Q: Which surface does this minibinder cover on its target, the nucleoid-associated protein GX032_00395 from a Mycoplasmatota bacterium?

Target: MNMQAMMQQAQKIQKEIAKAKNEINDKEFEITKSFITVKANGKKEIIKLNINEKNLNEEDIDILEDLLTVTINELFKKIDQETESKLGKYGIGSLGF

Starting binder: GEEERARAAEREVRSILGTGLLDLVPPRQIRRLARHIARLGEEEGEEILDSLRSEVVDVAAIEDPLERRAMARELPFRLAIMNQ

Here is the predicted structure of the unmutated complex.
């Protein structure tokens, strides 16, 4: 393999990585836990937070906070798993960006 | 009466939660669920208790302690409030 072919292959891989990153960044992810639904994009920007319970009182705020925390963390874990699935073959999964 | 049934339901809810989840659940939520059960007919109340028994197994199996705590704390609330 000559130097020109090696440079073309590197450029191809760079384009594949950029495309995969953009697809992940634009993808929307959603998790529902109990009365909580959270939607975010692959950049981990929260797009929508829905609390589907009308009978929450002041005394129930701790339950809501607990549930929100674990739901959001699970959603971000789902995004990290998708990032690893798409970018792991390039050695740059979610931990590498 | 209803108060006696609520006390019996509270004992049963606490028994179902057991030593694993009981300490995580706010006592107010246990009492709320017990009162809800006590206001229902015997069959409807037992259906709620059966749902609790089934879900406690799933919640107790959650490995992440923060997730297990959150799901344990919301469980009696959801059974008492949601779908009323």
């Amino acid at each position: 393999m000559n130097m020109q072919a090696m440079m073309q292959q590197a450029q191809k891989i760079q384009k594949e990585i950029a495309k995969a990153k953009n697809e992940i960044n634009d993808k929307e992810f959603e998790i529902t836990k109990s009365f909580i639904t959270v939607k975010a994009n692959g950049k981990k920007e929260i797009i929508k937070l829905n609390i589907n319970e009308k009978n929450l009182n002041e005394e129930d705020i701790d339950i809501l906070e607990d549930l929100l925390t674990v739901t959001i963390n699970e959603l971000f874990k789902k995004i990290d798993q998708e990032t690893e699935s798409k970018l792991g073959k390039y050695g740059i999964g979610s931990l590498g960006f | 009466g209803e108060e006696e049934r609520a006390r019996a339901a509270e004992r049963e809810v606490r028994s179902i939660l057991g030593t694993g989840l009981l300490d995580l659940v706010p006592p107010r939520q246990i009492r709320r669920l017990a009162r809800h059960i006590a206001r229902l007919g015997e069959e409807e109340g037992e259906e709620i208790l059966d749902s609790l028994r089934s879900e406690v197994v799933d919640v107790a199996a959650i490995e992440d302690p923060l997730e297990r705590r959150a799901m344990a704390r919301e469980l009696p609330f959801r059974l008492a409030i949601m779908n009323q």

A: It covers a helical stretch where acidic and hydrophobic side chains mix, along with neighbouring loops and a little of a strand. The 84-residue binder meets it mainly through helices 2 and 4. All structures and outcomes here are computed predictions, untested by experiment.

Q: What does the binder edit R73L do?

A: The variant is predicted to bind far more weakly than the start. R73, on helix 4, forms salt bridges with target D62 and D66. Leucine has no charge to offer them, which may be why no reliable binding pose emerges.

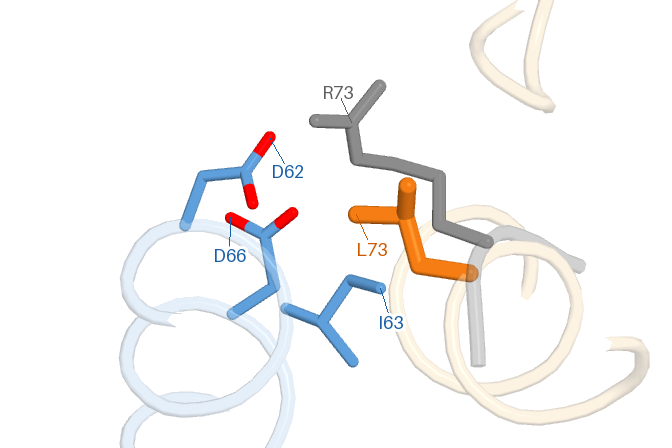
R73L overlaid on the earlier pose near target D62, I63 and D66, with the old side chain gray, the new one orange and target residues blue. Here and below, any dashes link polar atoms that lie close in one sampled model; the discussion ignores those that don't recur across predictions.

Q: And R78G, further along that helix?

A: It is expected to reduce affinity. R78 only grazes target S34, and glycine makes no lasting contact. So small a loss explains little, though glycine's flexibility may also loosen the helix.

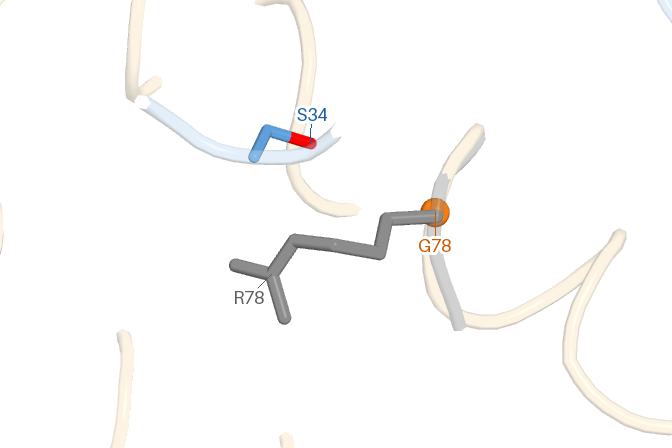
R78G beside target S34.

Q: What about R32M, R73L and R78A together?

A: That trial is far inferior by the score. No dependable pose is found once R32 on helix 2 gives up its salt bridge to target D60, R73 its bridges and R78 its light touch on target S34. R73L is very damaging alone, so the other edits cannot be judged here.

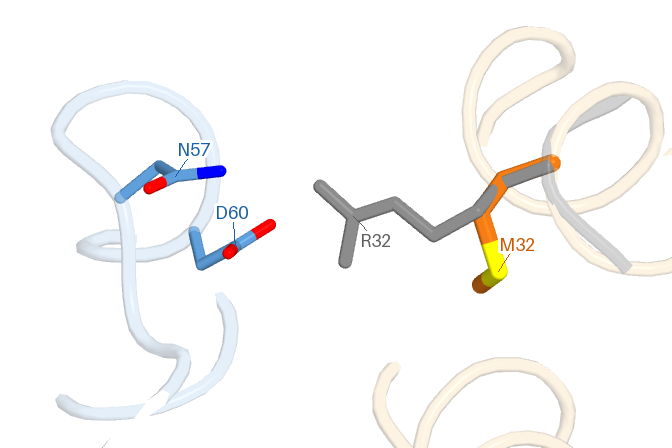
R32M overlaid on the earlier pose, with target N57 and D60.

Q: How does F77E fare?

A: A large drop in affinity is expected. F77, on helix 4, nestles among target F35, E53, L56, D60 and I63. Glutamate puts a negative charge into that greasy, acid-edged site, a likely reason the binder's placement becomes uncertain.

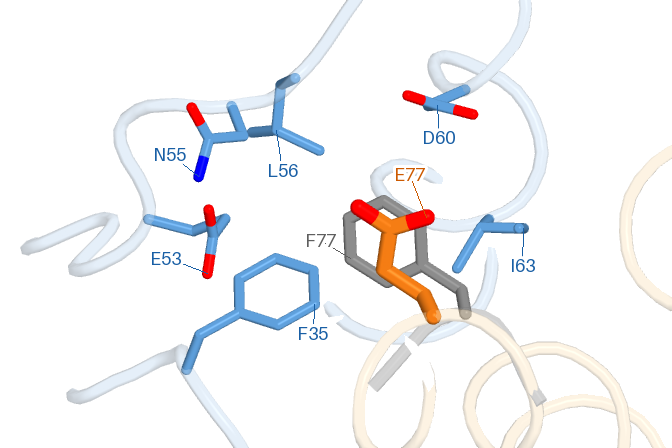
F77E overlaid on the earlier pose, with target F35, E53, N55, L56, D60 and I63.

Q: What happens with R32W?

A: Binding is predicted to be much weaker. The salt bridge to target D60 is gone, and no trustworthy pose remains. A bulky neutral ring apparently cannot stand in for a flexible, positive side chain.

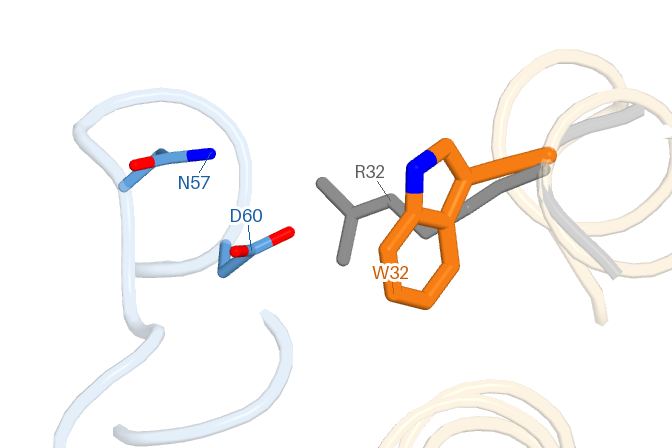
R32W overlaid on the earlier pose, with target N57 and D60.

Q: And R39E, also on helix 2?

A: Predicted affinity is about the same, so the start remains the working design. Neither side chain holds a contact with the target, which probably explains why the charge reversal is tolerated. Binder E74 picks up packing against target L67, without evident benefit.

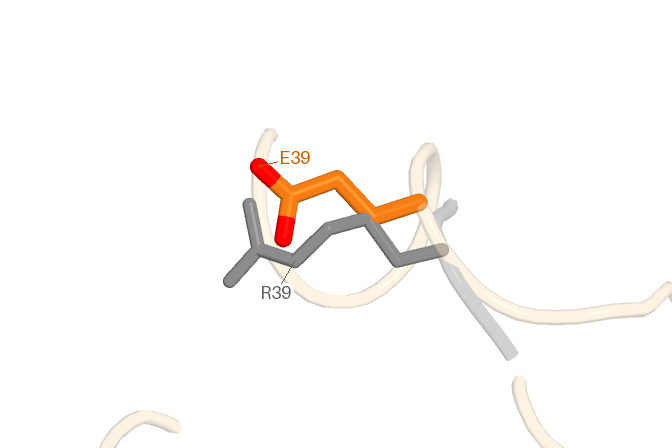
R39E, with no target residue near enough to draw.

Q: What does R69N do?

A: It is inferior by the score. R69 on helix 4 pairs with target D66, whereas the shorter, neutral asparagine keeps no steady contact. Binder E74 again settles against target L67, but that does not seem to repay the lost salt bridge.

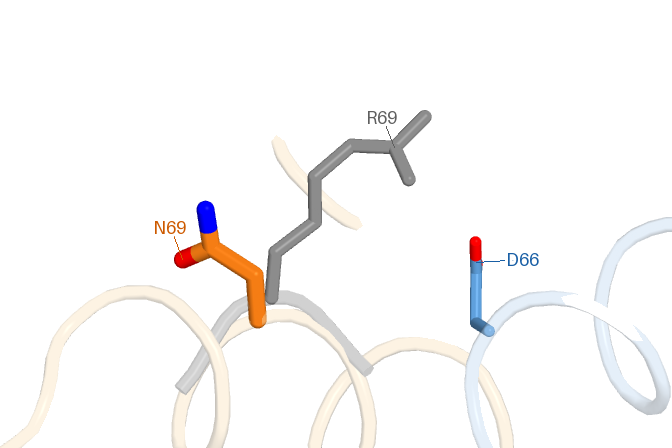
R69N beside target D66.

Q: How about R73K?

A: This variant is predicted to bind more tightly and becomes the working design. Lysine keeps the bridges to target D62 and D66 and also lies against D66. Binder A70 gains packing with target L67, and binder E74 with target S34 and L67. The slimmer positive side chain may let helix 4 sit more snugly.

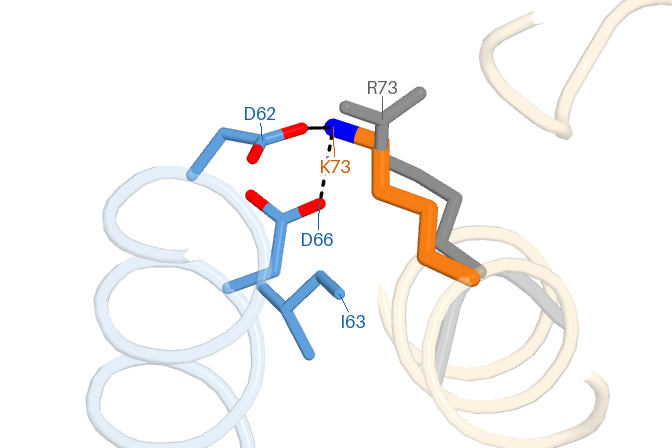
R73K with target D62, I63 and D66.

Q: What does E67L do on that background?

A: It is expected to reduce affinity sharply and is not kept. Binder E67, on helix 4, forms a salt bridge with target K33, though it lies near the like charge of target E74. Leucine instead rests against target K33 and V70. Meanwhile binder A70 loses its packing with target L67, and binder E74 its packing with target S34. Those losses and the missing bridge may outweigh the new contact.

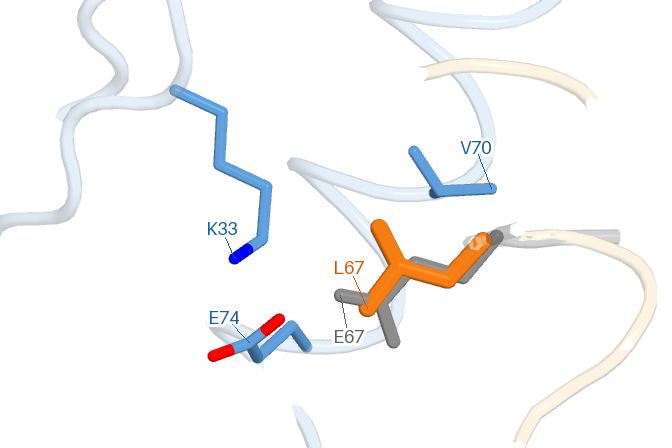
E67L with target K33, V70 and E74.

Q: And I81V?

A: It is level by the score, so isoleucine stays. In the working design, I81 at the end of helix 4 just brushes target E53, while valine leans on target N55. Either seems adequate at this edge.

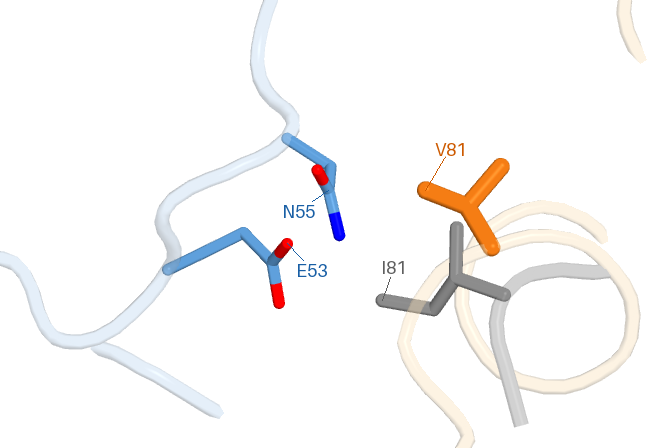
I81V with target E53 and N55.

Q: What comes of K73V?

A: Much weaker binding is predicted. Short, uncharged valine cannot replace lysine's bridges to target D62 and D66, and the binder has no well-defined placement.

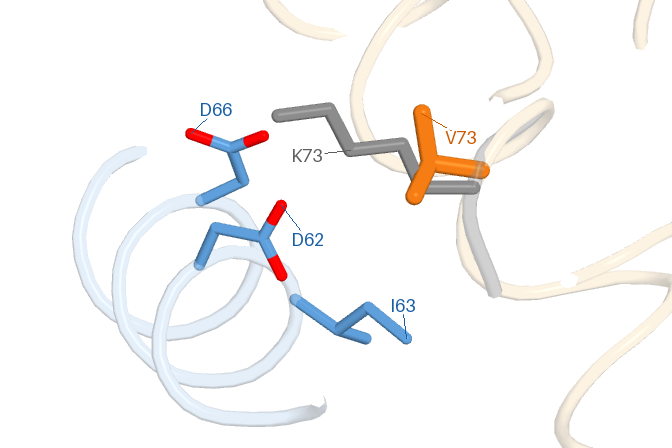
K73V overlaid on the earlier pose, with target D62, I63 and D66.

Q: And a larger side chain there, K73Y?

A: That too is far inferior by the score. Tyrosine has reach and a hydroxyl, yet it cannot form those salt bridges and gives no reliable pose. Together with leucine and valine, it suggests that the position needs positive charge.

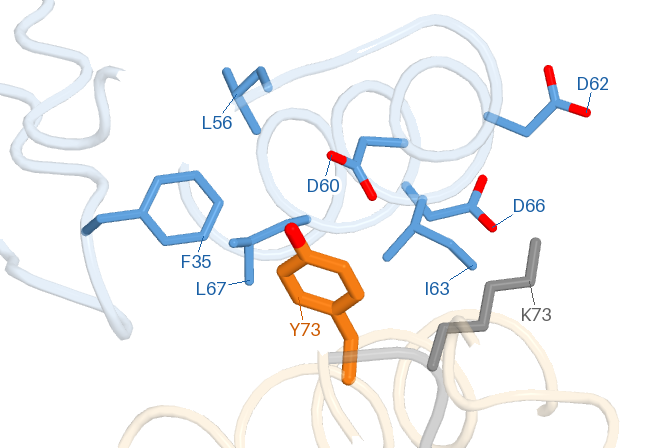
K73Y with target F35, L56, D60, D62, I63, D66 and L67.

Q: What does Q29H do on helix 2?

A: It is expected to enhance affinity and joins R73K in the working design. Histidine keeps glutamine's packing against target I63 but moves the hydrogen bond from target D60 to D62. Binder R32 adds a salt bridge to target E59 and binder K73 now touches target I63, while binder R28 loses its packing with target E59. The benefit may come from this wider rearrangement along the acidic patch.

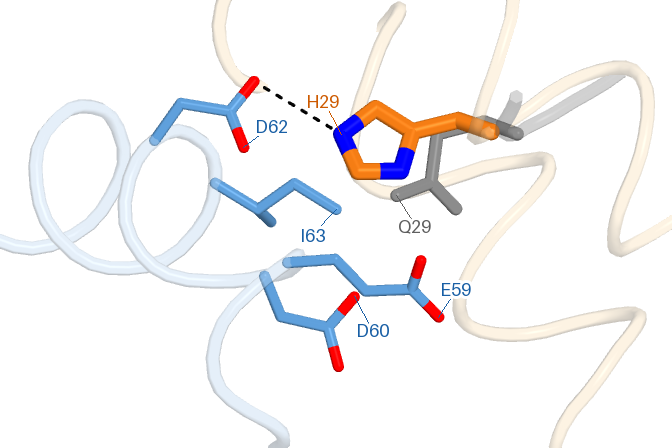
Q29H with target E59, D60, D62 and I63.

Q: With H29 in place, how does E67L fare?

A: Predicted binding is essentially unchanged, and the edit is not adopted. Leucine again trades the bridge to target K33 for packing against K33 and V70. Binder M82 gains contact with target F35, while binder A70 and M71 lose theirs with target L67 and K33, respectively. The cost of this edit evidently depends on its background, though the contacts do not clearly show why.

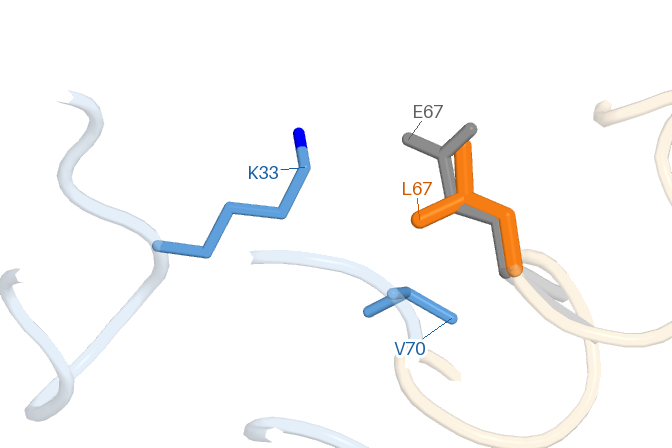
E67L with target K33 and V70.

Q: What about E67L combined with P76V and Q84M?

A: The combination is predicted to bind more tightly, and all three enter the working design. Leucine makes the same trade at target K33 and V70, and binder A70 again loses target L67. Position 76 in helix 4 and position 84 at the binder's tail have no steady target contact before or after. Replacing proline could regularize the helix, but no trial isolates that edit, so the credit belongs to the set.

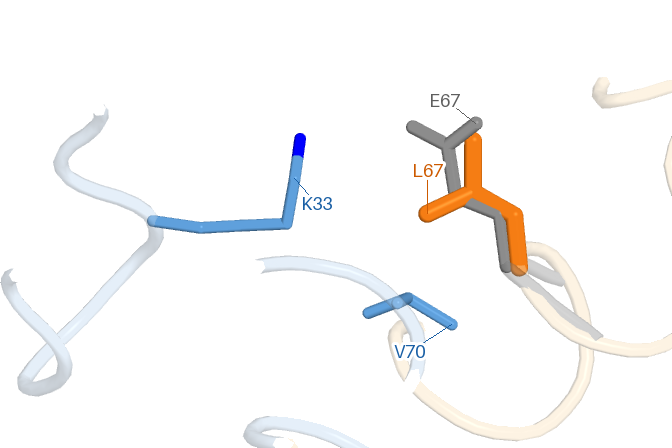
E67L from the combined edits, with target K33 and V70.

Q: What is the effect of K73E?

A: Affinity is expected to fall steeply, so lysine stays. K73 bridges target D62 and D66 and lies against I63 and D66. Glutamate would presumably repel both aspartates, and no convincing pose is found.

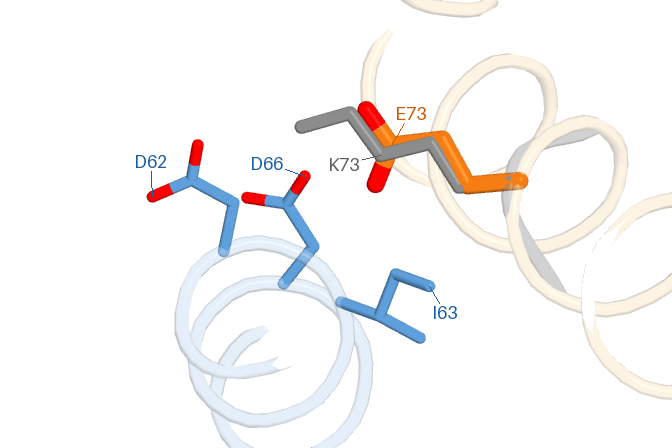
K73E with target D62, I63 and D66.

Q: And R32F?

A: By the score, it is far inferior to the working design. R32 now bridges target E59 and D60, and with phenylalanine the binder's placement is uncertain. As with tryptophan, the lost positive charge is a plausible cause.

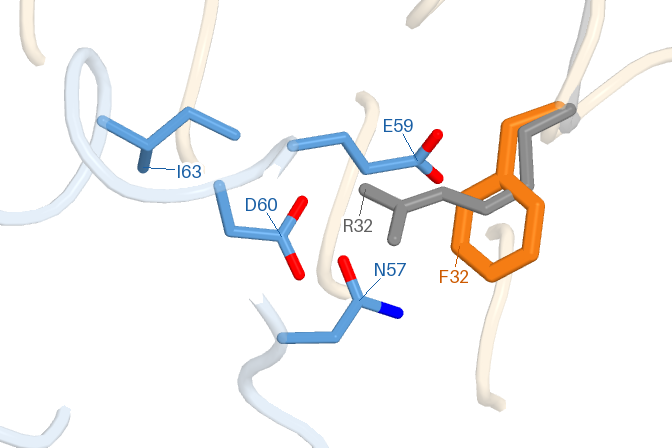
R32F overlaid on the earlier pose, with target N57, E59, D60 and I63.

Q: Which design is best overall?

A: The one carrying Q29H, E67L, R73K, P76V and Q84M. It is predicted to bind far more tightly than the start, and its interface is modelled with confidence.

Final binder: GEEERARAAEREVRSILGTGLLDLVPPRHIRRLARHIARLGEEEGEEILDSLRSEVVDVAAIEDPLLRRAMAKELVFRLAIMNM

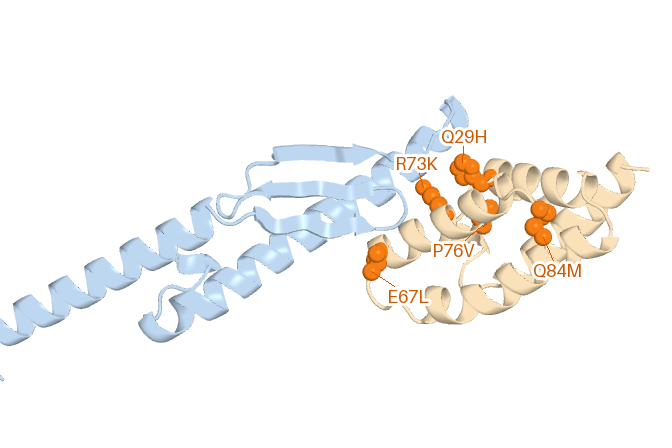
The whole final complex, with the target pale blue, the binder pale orange and side chains that differ from the start as orange spheres.

Q: What does this target want from a binder?

A: The predictions favor positive charges facing its acidic patch: binder R32 for target E59 and D60, binder R69 for target D66, and binder position 73 for target D62 and D66, where lysine is preferred to arginine. Binder R28 also ends up bridging target D62, and histidine is favored over glutamine at 29, hydrogen bonding to that same aspartate.

Beside these charges, they favor keeping the aromatic binder F77 against target F35, L56 and I63. Binder L66, L67 and A70 cover target V70, although leucine at 67 comes out ahead only in company with P76V and Q84M. Binder positions 39 and 81 tolerate the edits tried.

The predictions argue against neutral replacements at binder positions 32, 69 and 73, glutamate at 73 or 77, and glycine at 78.